The target is a DUF971 domain-containing protein from Chloroflexota.

Target sequence: MGHKPTGIKANRSARTLTITWDDGHISEYSFAGLRAICPCVECKGGHENMGTPADPRLVREAHNPDLNLQQIQQVGGYAIQFMWSDGHWAGIYTWEYLRQACPCEVCATDD

Starting antibody Fv, numbered sequentially along its heavy (H:) and light (L:) chains: VH: QVQLQESGPGLVKPSQTLSLTCSFSGFPYSPDLHYWGWIRQPSGKGLEWLAYIDNFGSAEYNPSLKSRLTISKDTSKNQVSLKITSVTAADTAVYFCARAEQTTIVYWGQGTLVTVSS VL: DIQMTQSTSSLSASVGDRVTITCRASQRIDGFLAWYQQKPGKAVKLLIYYADNLQSGVPSRFSGSGSGTDYTLTISSLQQEDFATYFCQQGFDDTWTFGQGTKLEIK

No experiments stand behind these structures or binding outcomes; all are computed predictions.

The first trial changes D to Y at position L:30, in CDR-L1, and predicted affinity falls sharply. In the starting design, L:D30 forms a salt bridge with the target's R15 (target residues carry no prefix). With tyrosine there, the antibody can no longer be placed reliably on the target. A likely reason is that a bulky, neutral ring cannot replace a small, negative side chain beside a positive arginine. The starting design remains the current lead.

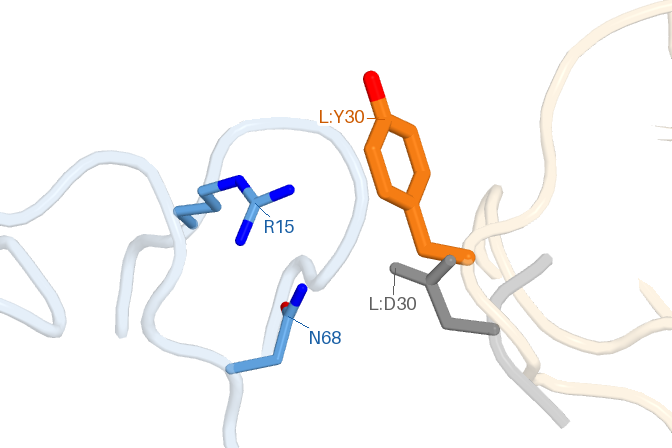
D to Y at position L:30, with the old side chain in gray, the new one in orange, and target residues R15 and N68 in blue. Only one of the repeated predictions is pictured each time, with dashes for its possible hydrogen bonds; the discussion ignores those that don't recur across predictions.

Next comes A to E at position H:59, in CDR-H2. Predicted affinity holds roughly steady. The alanine only grazes K9, and so does the glutamate, which forms no salt bridge despite its complementary charge. Elsewhere, L:R28 comes close to the similarly charged R15, with no evident net cost. The substitution is not kept.

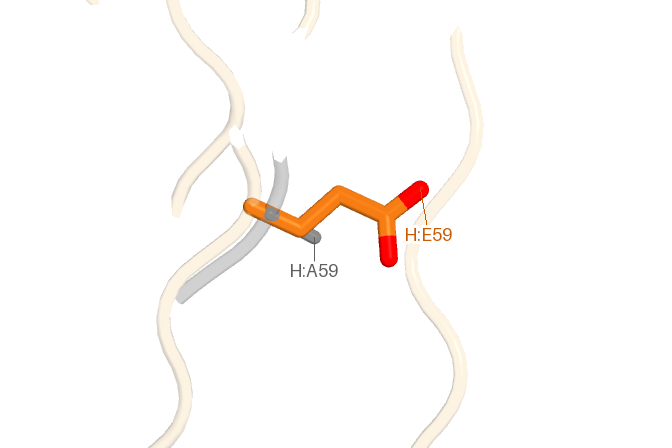
A to E at position H:59, with no target residue near enough to be drawn.

One residue along, E to D at position H:60 makes predicted affinity rise. H:E60 already has a salt bridge with K9. Aspartate, shorter by one methylene group, keeps that bridge and also packs against the lysine, while L:F32 picks up a contact with N68. The shorter acid may hold the charge pair more snugly, with less flexibility to give up on binding. This variant becomes the current lead.

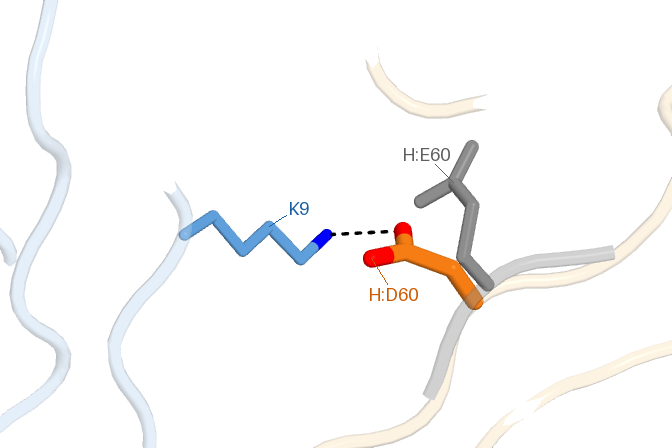
E to D at position H:60, shown with target residue K9.

The fourth trial substitutes F to L at position L:32, in CDR-L1, and the result is a steep fall in predicted affinity. In the current lead, the phenylalanine rests against R12 and N68. The leucine variant gives no trustworthy binding geometry, so its contacts cannot be read. A flat aromatic face is a good partner for arginine, and a branched aliphatic side chain probably cannot stand in for it. L:F32 stays.

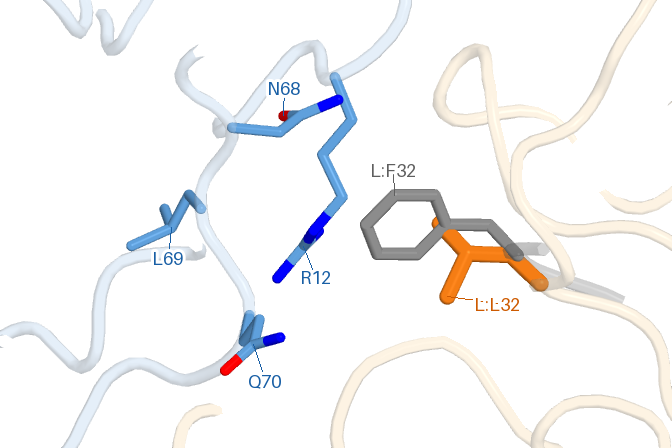
F to L at position L:32, with target residues R12, N68, L69 and Q70.

With F to I at position H:56, in CDR-H2, predicted affinity also falls a long way. H:F56 nestles among P5, T6, I8, Q74 and W95, a patch assembled from distant parts of the target sequence. With isoleucine, the modelled complex becomes too uncertain to interpret. Being hydrophobic seems insufficient here, perhaps because it takes the breadth and reach of a ring to cover the patch. The current lead is unchanged.

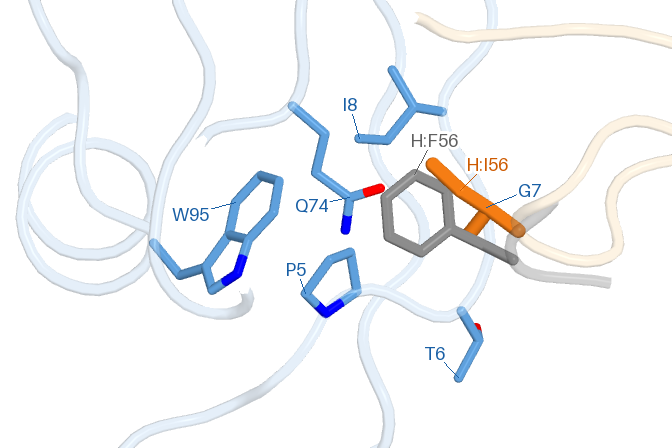
F to I at position H:56, among target residues P5, T6, G7, I8, Q74 and W95.

In CDR-H1, the next trial makes the substitution D to W at position H:32. Predicted affinity falls. The aspartate hydrogen-bonds to Q73, whereas tryptophan spreads across Q71, I72 and Q73, and L:D94 loses its packing against N11. The large ring may nudge the antibody out of its preferred seating, so that added contact in one place costs contact in another. The substitution is dropped.

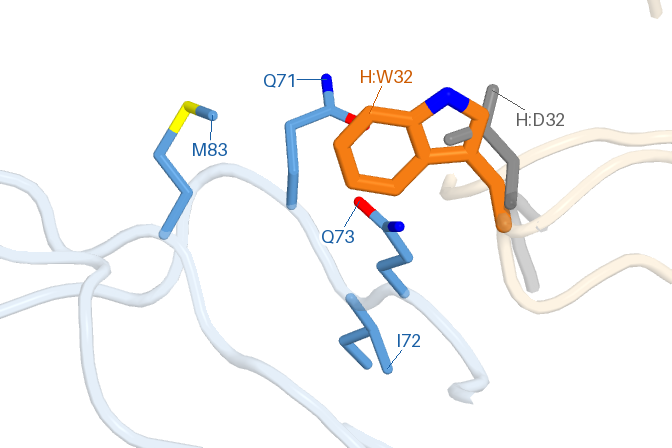
D to W at position H:32, beside target residues Q71, I72, Q73 and M83.

Back in CDR-H2, F to Y at position H:56 leaves predicted affinity about where it was. Tyrosine still lies against P5, T6, I8 and W95, and the packing against Q74 becomes a hydrogen bond. Set beside the isoleucine result, this suggests that the aromatic ring is what matters. The new bond may only repay the cost of taking a hydroxyl out of water. The current lead keeps phenylalanine.

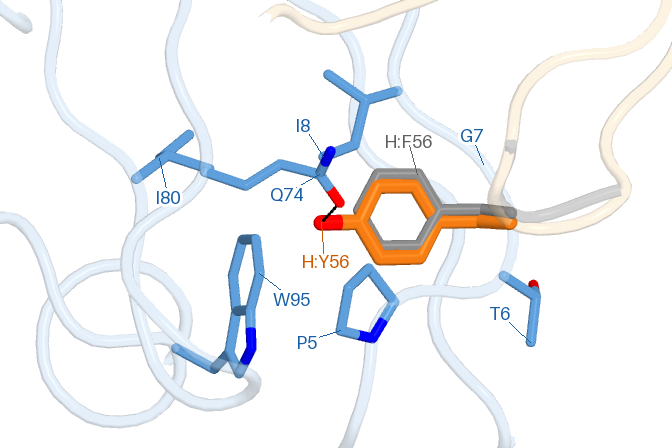
F to Y at position H:56, with target residues including P5, T6, I8, Q74 and W95.

The eighth trial is F to L at position L:92, in CDR-L3, and predicted affinity falls. Both residues make backbone-to-backbone hydrogen bonds with R12 and S13, and both pack against the same pair, so the pattern of contacts does not explain the difference. Possibly the ring offers the arginine a broader, more favorable surface than leucine does. L:F92 is retained.

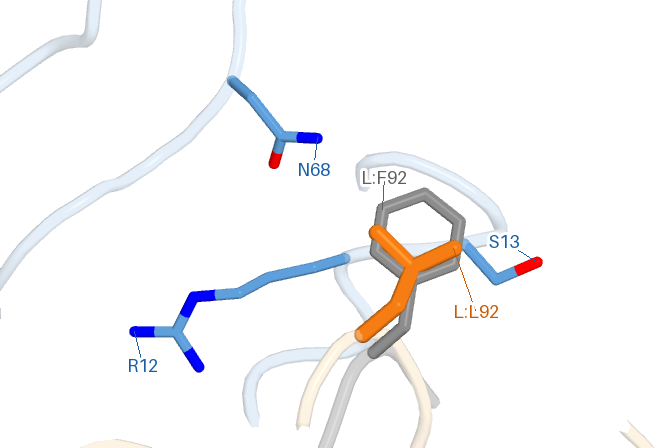
F to L at position L:92, next to target residues R12, S13 and N68.

Changing P to L at position H:31, in CDR-H1, brings a fall in predicted affinity as well. The proline sits against Q73 while its backbone hydrogen-bonds to that of Q74. Leucine instead touches Q74 and G76, the backbone bond disappears, and neighboring H:D32 loses its hydrogen bond to Q73. Proline's rigidity plausibly keeps this loop aligned with the target strand. It stays in the current lead.

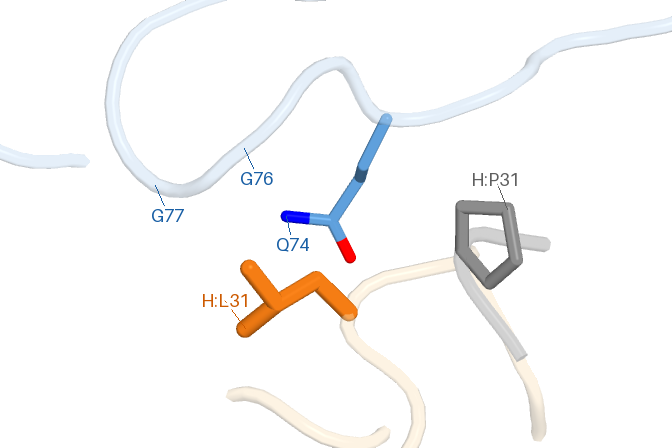
P to L at position H:31, with the old binder laid onto the new pose and target residues Q74, G76 and G77 drawn.

G to A at position L:91 adds a single methyl group to CDR-L3, and predicted affinity falls. The glycine only brushes R12, and the alanine has no consistent target contact. The losses appear in the other chain, where H:D54 gives up its hydrogen bond to the I8 backbone, H:N55 its bond to Q74, and H:F56 its contact with T6. Glycine may permit a loop shape or a close fit that seats the whole antibody. The alanine is not carried forward.

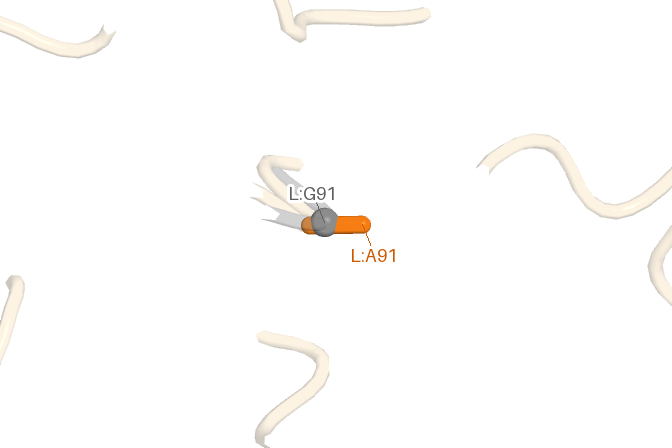
G to A at position L:91, where no target residue lies close enough to show.

The next substitution is S to G at position H:58, in CDR-H2. Predicted affinity rises. Serine packs against G7, while glycine makes a backbone-to-backbone hydrogen bond with T6. Removing the side chain probably lets the loop approach the target strand, or bend, enough for the main chains to pair. Although L:F32 loses its contact with N68, this variant becomes the current lead, carrying both H:D60 and H:G58.

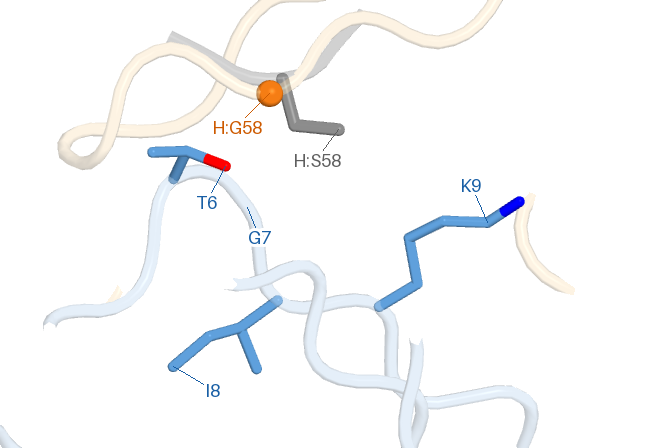
S to G at position H:58, alongside target residues T6, G7, I8 and K9.

In the same loop, N to Q at position H:55 produces a rise in predicted affinity. The asparagine hydrogen-bonds to Q74, yet the longer glutamine makes only glancing contact with it, and H:D60 stops packing against K9 while keeping its salt bridge. These contacts do not account for the gain, though they do suggest that the asparagine's bond is dispensable. H:Q55 joins the current lead.

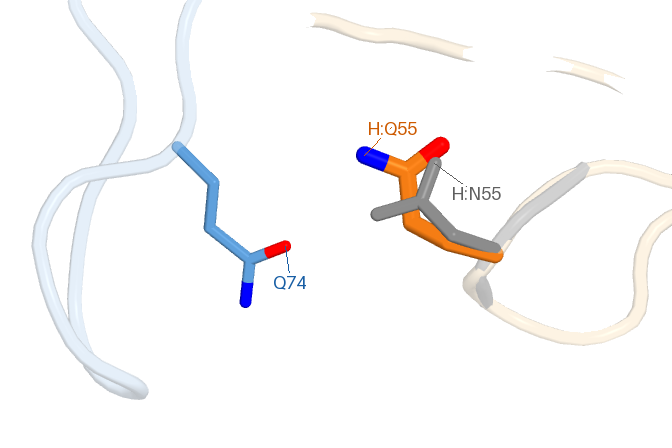
N to Q at position H:55, shown with target residue Q74.

The thirteenth trial, D to Q at position H:32, makes little difference to predicted affinity. The hydrogen bond to Q73 gives way to faint contact with Q71, I72 and Q73. Since that bond can go at no clear cost, the earlier fall with tryptophan more likely reflects its bulk than the missing aspartate. The current lead keeps H:D32.

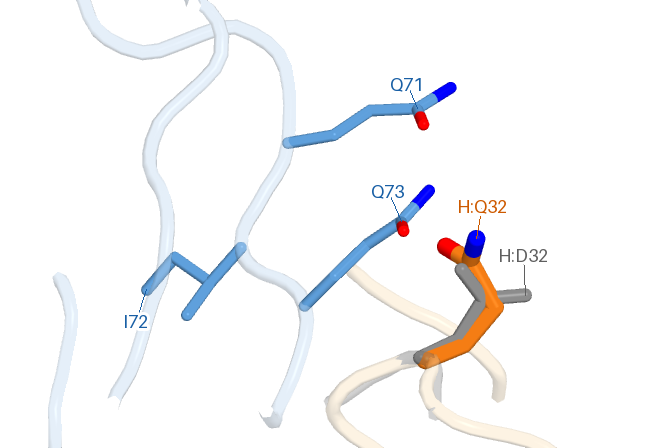
D to Q at position H:32, near target residues Q71, I72 and Q73.

After D to L at position H:54, in CDR-H2, predicted affinity falls. The aspartate hydrogen-bonds to the backbone of I8, which a leucine side chain cannot do, and leucine leans on G7 instead. New packing appears elsewhere, with H:L33 against I8, H:D60 against K9 and L:F32 against N68, but it does not compensate. Covering a polar backbone group without giving it a partner is probably costly. The substitution is set aside.

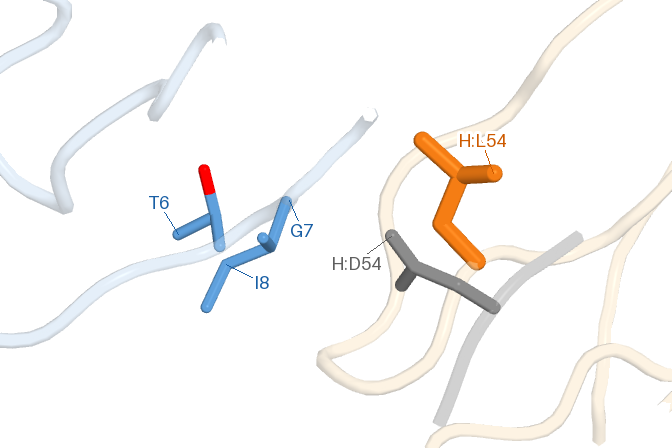
D to L at position H:54, with target residues T6, G7 and I8.

In CDR-H3, Q to A at position H:102 makes predicted affinity fall. The glutamine lies along Q71 and hydrogen-bonds to the backbone of I72, whereas alanine scarcely reaches R12, Q70 and Q71. H:L33 gains contact with I8, L:F32 gains contact with N68, and L:Y50 bonds to the Q70 backbone. Even so, these additions apparently cannot replace a side chain long and polar enough to grip the strand. H:Q102 stays.

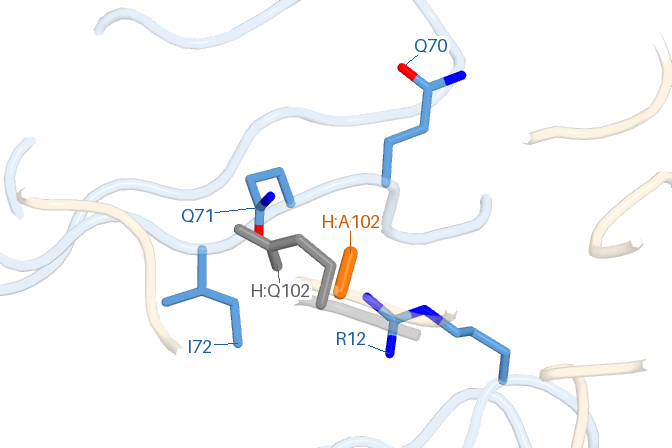
Q to A at position H:102, facing target residues R12, Q70, Q71 and I72.

The best design overall is the one from the twelfth trial. It combines E to D at position H:60, S to G at position H:58 and N to Q at position H:55, all in CDR-H2, and its predicted affinity is far above that of the starting design.

Its sequence: VH: QVQLQESGPGLVKPSQTLSLTCSFSGFPYSPDLHYWGWIRQPSGKGLEWLAYIDQFGGADYNPSLKSRLTISKDTSKNQVSLKITSVTAADTAVYFCARAEQTTIVYWGQGTLVTVSS VL: DIQMTQSTSSLSASVGDRVTITCRASQRIDGFLAWYQQKPGKAVKLLIYYADNLQSGVPSRFSGSGSGTDYTLTISSLQQEDFATYFCQQGFDDTWTFGQGTKLEIK

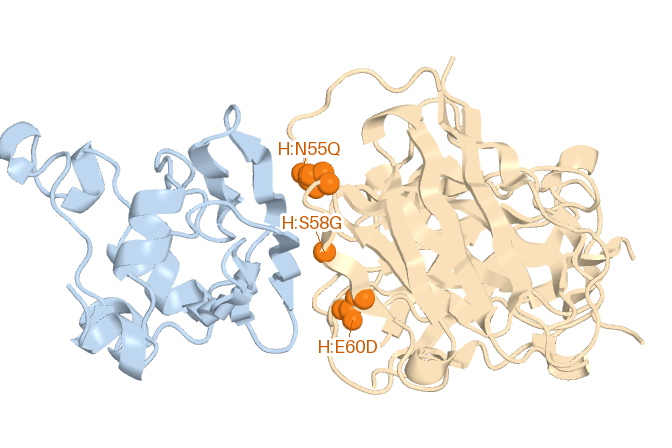
The whole final complex, with the target in pale blue, the binder in pale orange, and side chains that differ from the start as orange spheres.

For this target, the predictions favor aromatic rings in two regions. H:56 needs one, either phenylalanine or tyrosine, for the patch around P5, I8 and W95, while L:32 and L:92 do best with phenylalanine against R12. The target's positive charges are well met by short acids, with L:D30 facing R15 and H:D60 facing K9.

The predictions also reward hydrogen bonds to the target's backbone. These come from the polar side chains of H:D54 and H:Q102 and from the main chain at H:P31, H:L33, H:G58 and L:F92. Proline at H:31 and glycine at H:58 and L:91 are preferred, probably for the loop shapes they allow. Side-chain bonds to Q73 and Q74 look more negotiable, as glutamine is tolerated at H:32 and favored at H:55.

The changes to avoid, by these predictions, are aliphatic replacements for the rings, large aromatics at L:30 or H:32, nonpolar residues at H:54 or H:102, and even a methyl group at L:91.